# Reshaping a nanobody against an Aquibium DUF1801 protein

The surface this nanobody covered was rich in aromatic side chains, with a methionine among them and basic residues nearby. It belonged to a DUF1801 domain-containing protein from Aquibium. Every structure and binding outcome here was predicted by computer, and none was measured.

Target sequence: MAETFESVDTYLEALPELPRTIMVRIRELIASVAPGAQEAIRYGMPTALLDGASIVYYAAWKRHVGLYPVYRGSPDYEEKIAPWRDWKDTVRFPLETEVPYDVIELIVTAQVARLRQERDPA

Starting nanobody: QVQLVESGGGSVQAGGSLRLSCAASGRTSSLKQMAWFRQAPGKERENVAVIYLEIDIAYYAESVKGRFTISRDNAKNTVYLQMNSLKPEDTAVYYCAAVRKYLTGYLTESNFAYWGQGTQVTVSS

Computed backbone of the complex, before any changes:
Amino acid sequence: MAETFESVDTYLEALPELPRTIMVRIRELIASVAPGAQEAIRYGMPTALLDGASIVYYAAWKRHVGLYPVYRGSPDYEEKIAPWRDWKDTVRFPLETEVPYDVIELIVTAQVARLRQERDPA
Amino acid sequence: QVQLVESGGGSVQAGGSLRLSCAASGRTSSLKQMAWFRQAPGKERENVAVIYLEIDIAYYAESVKGRFTISRDNAKNTVYLQMNSLKPEDTAVYYCAAVRKYLTGYLTESNFAYWGQGTQVTVSS
Repeated sequence: MAETFESVDTYLEALPELPRTIMVRIRELIASVAPGAQEAIRYGMPTALLDGASIVYYAAWKRHVGLYPVYRGSPDYEEKIAPWRDWKDTVRFPLETEVPYDVIELIVTAQVARLRQERDPA
Repeated sequence: QVQLVESGGGSVQAGGSLRLSCAASGRTSSLKQMAWFRQAPGKERENVAVIYLEIDIAYYAESVKGRFTISRDNAKNTVYLQMNSLKPEDTAVYYCAAVRKYLTGYLTESNFAYWGQGTQVTVSS
């Protein structure tokens, strides 16, 4: 079901039930961490924007959901997310496993903090 | 409007490595994604990897994760597939494909507009 979508709603509606459930949870989690963020589709993927800058892209594939990019952080942060790190700045979660939403929340929180620091580096 | 030419196929023993190349020529400026597919005898053509041409994002099928790496040469519209730890199950014709839109989800042959003619990879036990 590889199609071009105009909105996050239409992207999610086109997904099979399992990846849709996971992607909806990720969408809700991002909205919770960053209530002022605006939703968008960029590069064919759902994202949420703070002042035009993407917190993270999230997309469903055949057998996993991916987050892009997940920037490098402290050694403690990296240790916590390491089981789901893929190559480069990708994080992926297999659909057939229990998705660790606490880890996703950690990632989203770090991504928001990074954007806010970049806008106002002190 | 776009020509895709694969190279780098061949025969190798299990555990070995090969590197495939795909050169895109013609009207390439609006290409958004390039991909590798493979087709084993008697099987459907399956997506192996996808690379976005404008940003640093790639997708890999579970069967090749950790063993294959897709990459690109920004200056030359060339995409590579580095195949390590090859198994007899990787034996197939490998095809390069391209498309002018961003795709995710379950990617099939019908989603891609441009195709190369394929290069044979044979992995012996």

Residues are numbered sequentially along each chain, without an antibody numbering scheme. At the start, the binder's CDR2 loop lay against target Tyr43, Met45, Trp61 and Tyr68, its CDR3 reached Tyr11 and the stretch from Ala59 to Lys62, and its framework met Trp87 and Arg92. Each mutant was compared with the parent sequence, meaning the best design up to that point.

## The edge of CDR2 and the far end of CDR3

The Ile55→Leu mutant, modelled with the target, seemed to bind much as before. Either side chain at this CDR2 position rested against target Tyr43, so the ring apparently accepted both shapes. Binder Tyr52 gained a hydrogen bond to the Tyr43 backbone, but the parent sequence stayed unchanged.

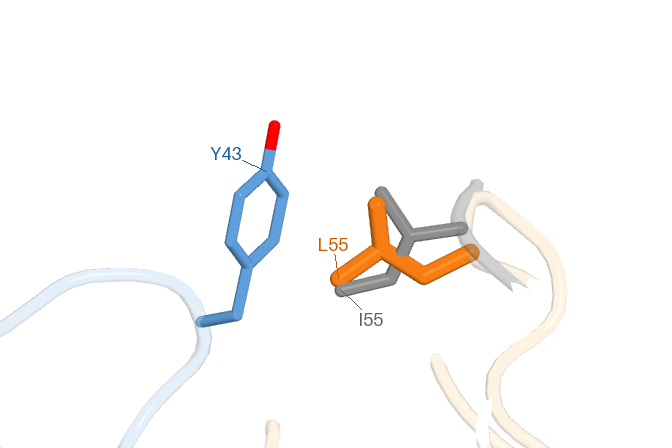
Ile55→Leu beside target Tyr43, with the old side chain in gray, the new one in orange and target residues in blue. Only one of the repeated predictions is pictured each time, with dashes for its possible hydrogen bonds; the text counts only contacts that most of the models share.

What Thr108→Val + Asn111→Lys did was boost predicted binding, and both CDR3 edits were carried forward. Position 108 made no lasting target contact before or after, position 111 stopped grazing target Ala2, and binder Asp56 lost its packing against target Lys88. None of this explained the gain.

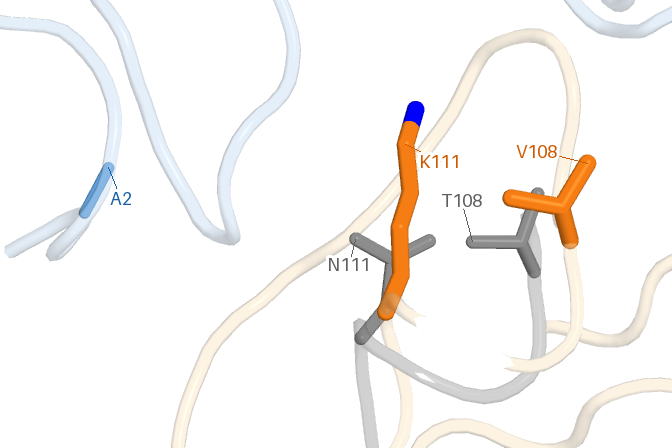
Thr108→Val + Asn111→Lys, shown with target Ala2.

## Around target Tyr11, Tyr68 and Lys88

Next came Thr104→Gly, which gave a looser predicted binder than the parent sequence. This CDR3 threonine had hydrogen-bonded to target Tyr11 and packed against Ala59 and Trp61. Glycine reached Tyr11 through its backbone but had no side chain to pack. Despite some new contacts elsewhere, binder Gly105 lost its backbone bonds and Leu107 left target Trp61, suggesting that threonine had held the loop in register.

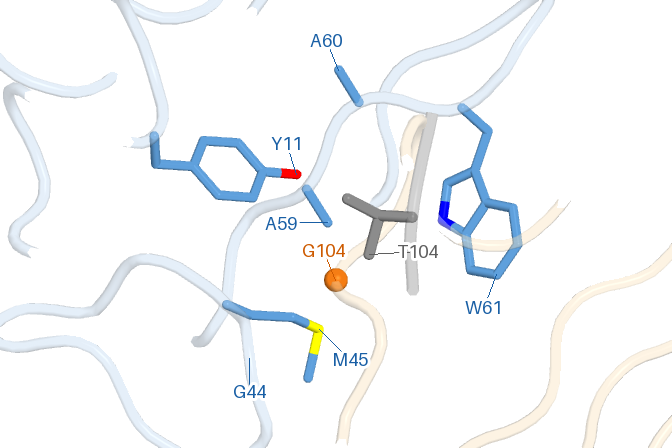
Thr104→Gly among target Tyr11, Ala59, Ala60 and Trp61.

Introduced into CDR2, Ile57→Leu compromised the computed affinity. Isoleucine had leaned on target Tyr68, while leucine touched both Tyr68 and Met45. The added contact did not account for the decline, though leucine's different branching may have fitted less comfortably.

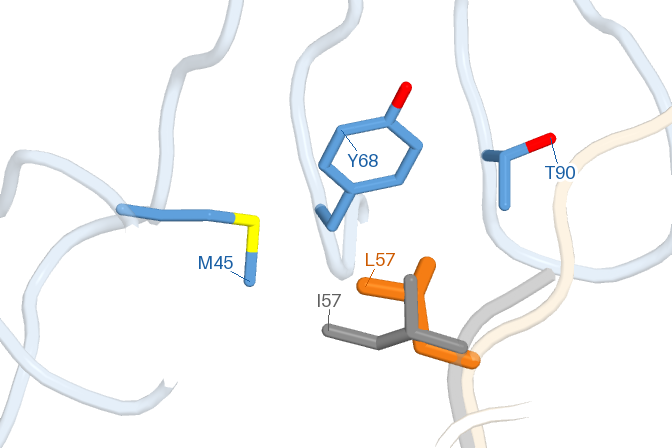
Ile57→Leu with target Met45, Tyr68 and Thr90.

The Lys111→Asn mutant was, in the model, about as good a binder as the parent sequence, which kept its lysine. Restoring asparagine only brought back the faint touch on target Ala2. Because Val108 remained, this pointed to valine as the source of the earlier gain, perhaps through an effect on loop shape.

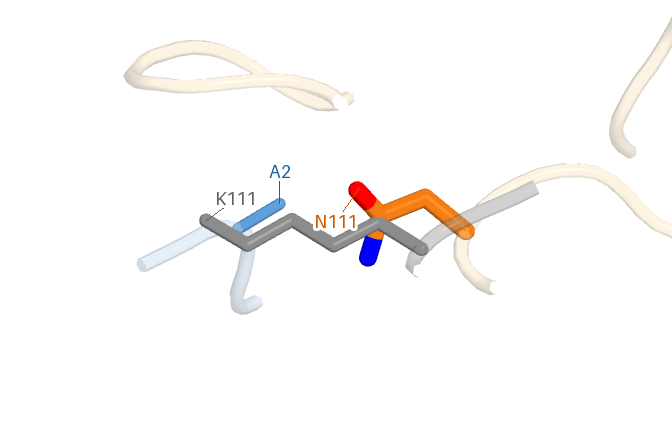
Lys111→Asn near target Ala2.

Together, Asp56→Asn + Thr104→Glu sharply reduced predicted binding, leaving no reliable model of the complex. The first edit removed the charge behind a salt bridge to target Lys88. The second put a longer, charged side chain where threonine had nestled against target Ala59 and Trp61. Either could have hurt, and this mutant could not separate them.

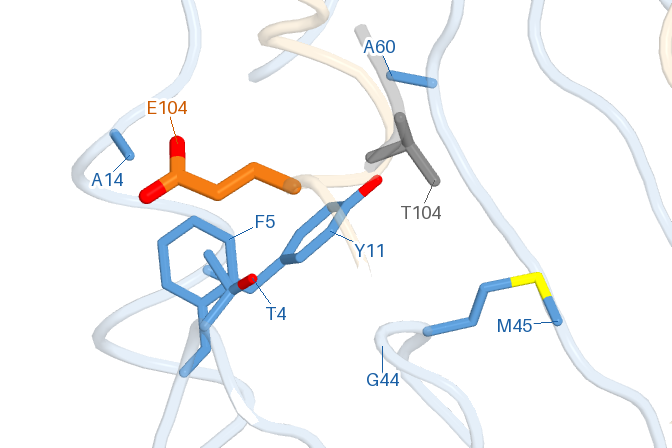
Thr104→Glu laid onto the parent's pose, near target Tyr11, Met45 and Ala60.

With Gly105→Ser, the binder was expected to hold the target more loosely. Glycine's backbone had hydrogen-bonded to the backbones of target Ala60 and Lys62. Serine bonded to the Ala60 backbone and touched Trp61, but neighbouring binder Thr104 lost its hold on target Tyr11, Ala59 and Trp61. Even a small side chain seemed to displace the loop, and a new salt bridge from binder Lys111 to target Glu3 did not compensate.

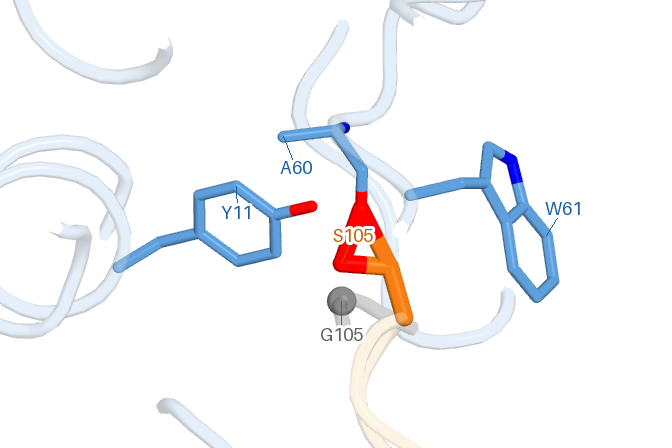
Gly105→Ser with target Tyr11, Ala60 and Trp61.

On its own, Asp56→Ser lowered the predicted affinity. Short, neutral serine made no lasting target contact, so the salt bridge to Lys88 disappeared, as did the backbone bond from binder Gly105 to target Lys62. The negative charge was probably useful here.

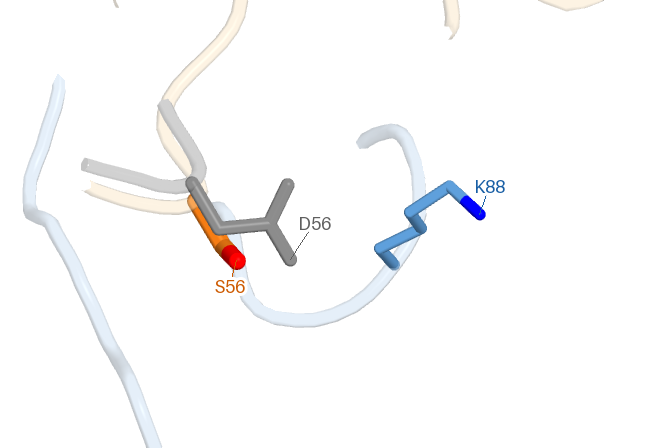
Asp56→Ser opposite target Lys88.

## CDR2 against target Met45 and Trp61

The modelled Ile57→His mutant appeared to be a stronger binder and became the parent sequence. Histidine kept the contact with target Tyr68 and added Met45, while the backbone of binder Asp56 gained a hydrogen bond to Tyr68. Leucine had also reached Met45 without benefit, so the compact, flat ring and the neighbouring hydrogen bond were likelier explanations.

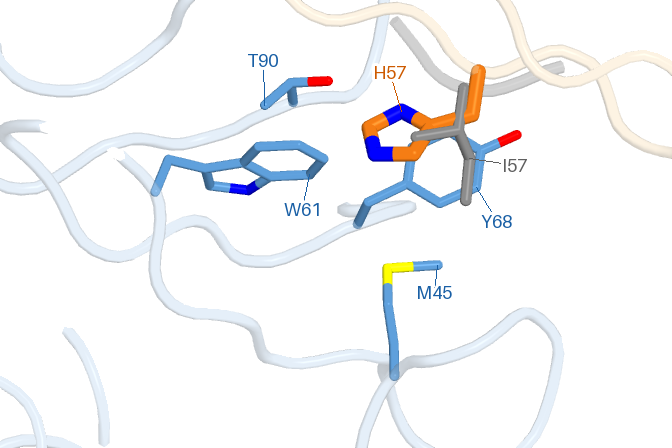
Ile57→His among target Met45, Trp61, Tyr68 and Thr90.

What His57→Tyr did was cut predicted binding severely. Tyrosine retained target Met45 and Tyr68, added packing on Trp61 and Thr90, and hydrogen-bonded to Trp61. Those contacts gave no obvious reason for the drop, although the larger ring may have crowded a space that suited histidine.

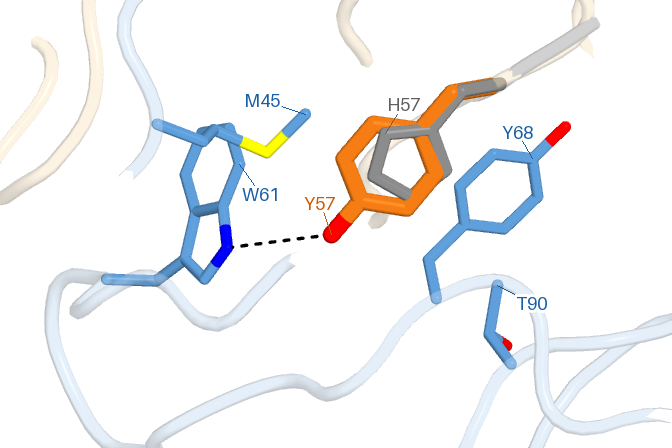
His57→Tyr with target Met45, Trp61, Tyr68 and Thr90.

Then came Tyr59→Trp, and the resulting binder was predicted to be far looser than the parent sequence. This CDR2 tyrosine had lain against target Trp61 and His64. With tryptophan, no dependable binding arrangement emerged, possibly because the double ring was too broad for the site.

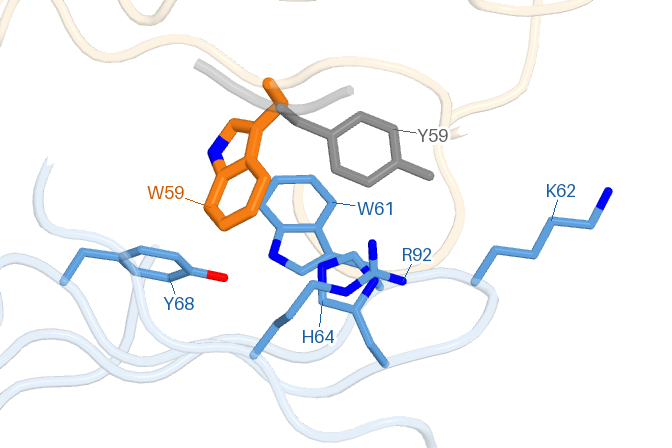
Tyr59→Trp near target Trp61, His64 and Arg92.

Placed in CDR2, Tyr52→Phe improved the computed affinity and was carried forward. Tyrosine had packed against target Tyr43, Met45 and Trp61, and phenylalanine kept the latter two. The edit removed only a hydroxyl, which may have been costly to bury beside these largely nonpolar side chains.

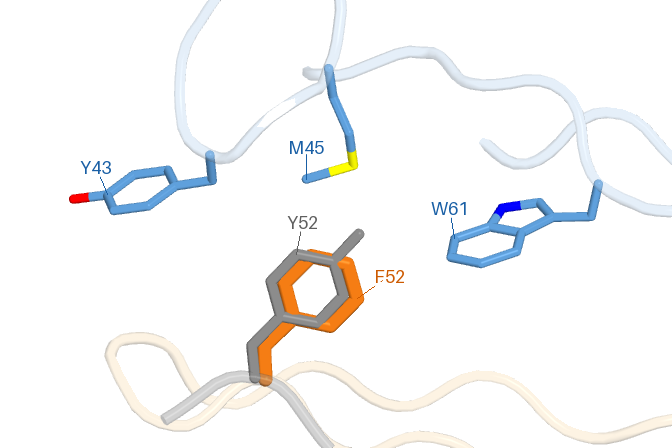
Tyr52→Phe beside target Tyr43, Met45 and Trp61.

## CDR3 and the flanks of target Trp61

The Ser110→Ile mutant looked like a much weaker binder in the prediction, with no trustworthy placement on the target. Serine had made no lasting target contact, so no lost interaction explained this. A bulky, branched side chain may have disturbed the fold of CDR3.

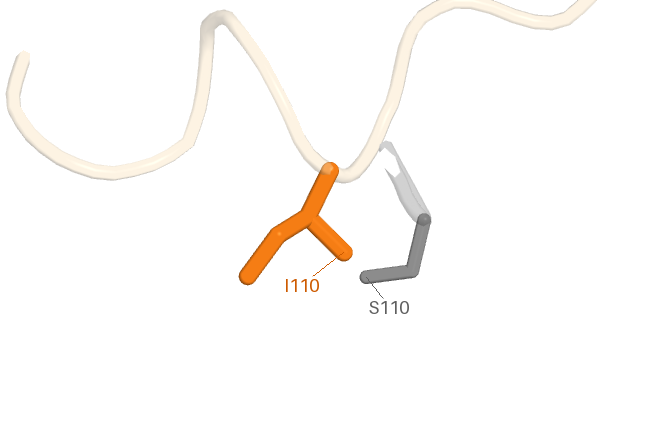
Ser110→Ile, with no target residue close enough to be drawn.

The effect of Phe52→Ile + Tyr102→Arg was a steep fall in predicted binding, and the complex could not be modelled with confidence. The pair removed two aromatic rings, one from target Met45 and Trp61, the other from target Tyr43 and Gly44. Flat packing surfaces probably mattered, but neither edit could be blamed individually.

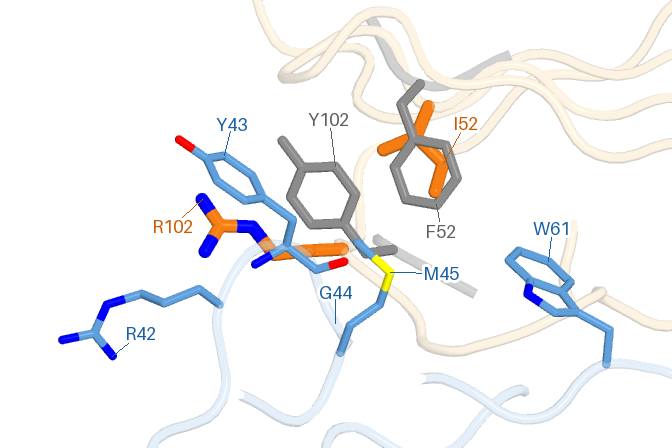
Phe52→Ile + Tyr102→Arg laid onto the parent's pose, with target Tyr43, Gly44, Met45 and Trp61.

Testing Tyr106→Lys gave a far looser predicted binder, sitting in a different pose. This CDR3 tyrosine had rested against target Lys62, whereas lysine found no lasting partner. Replacing a ring with a positive charge beside another lysine plausibly exchanged packing for repulsion.

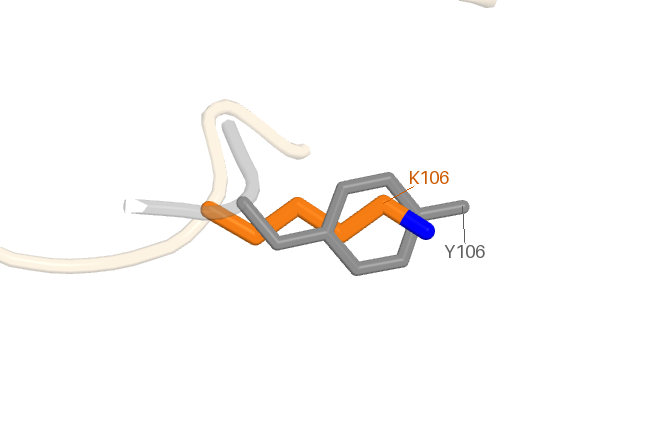
Tyr106→Lys with the parent laid onto the mutant's pose and no target residue close enough to be drawn.

Introduced into the binder, Tyr59→Arg weakened the expected affinity. Arginine preserved packing on target Trp61 and His64, reached Gly66, and hydrogen-bonded to His64 and the Leu67 backbone. It also brought a positive charge close to target Arg92, which may have outweighed those additions.

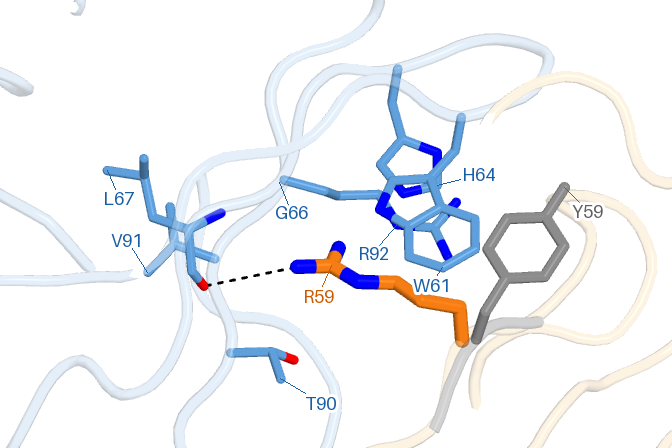
Tyr59→Arg among target Trp61, His64, Gly66, Leu67 and Arg92.

The Leu107→Asp mutant was modelled as a far weaker binder, with no convincing bound arrangement. This CDR3 leucine had covered part of target Trp61. Aspartate was shorter and charged, and likely a poor partner for that hydrophobic ring.

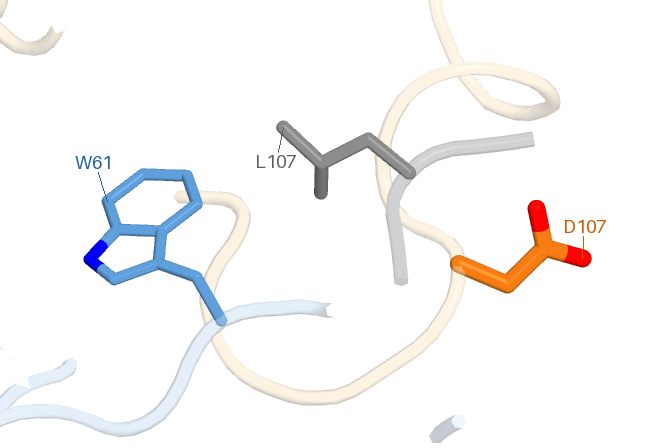
Leu107→Asp beside target Trp61.

## The interface as a whole

The best design carried Tyr52→Phe + Ile57→His + Thr108→Val + Asn111→Lys. It was predicted to bind far better than the starting nanobody, with a confidently modelled interface.

Final nanobody: QVQLVESGGGSVQAGGSLRLSCAASGRTSSLKQMAWFRQAPGKERENVAVIFLEIDHAYYAESVKGRFTISRDNAKNTVYLQMNSLKPEDTAVYYCAAVRKYLTGYLVESKFAYWGQGTQVTVSS

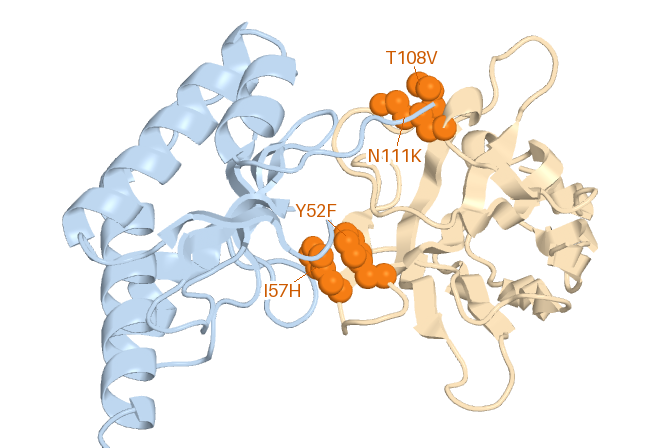
The final complex, with the target in pale blue, the binder in pale orange and side chains that differ from the start as orange spheres.

The predictions favored close, mostly nonpolar packing around target Trp61, supplied by binder Phe52, Tyr59, Thr104 and Leu107. Against target Met45 and Tyr68, they preferred a compact histidine at binder position 57 to isoleucine, leucine or tyrosine. In CDR3, they favored Thr104 for its bond to target Tyr11, glycine at 105 for backbone pairing with target Ala60 and Lys62, and Tyr106 against Lys62. Binder Tyr102 covered target Tyr43 and Gly44, though it was never changed alone.

Acidic binder residues met the target's basic ones, with Asp56 pairing with Lys88 and the untested framework Glu62 with Arg92. Binder positions 55 and 111 tolerated the swaps tried, while Ser110 and probably Val108 mattered without lasting target contact.

The models argued against larger rings at binder positions 57 and 59, bulk at 110, positive charge near target Lys62 or Arg92, and an acid in place of Leu107. Extra contacts alone were a poor guide, since several mutants gained them and were still predicted to bind less well.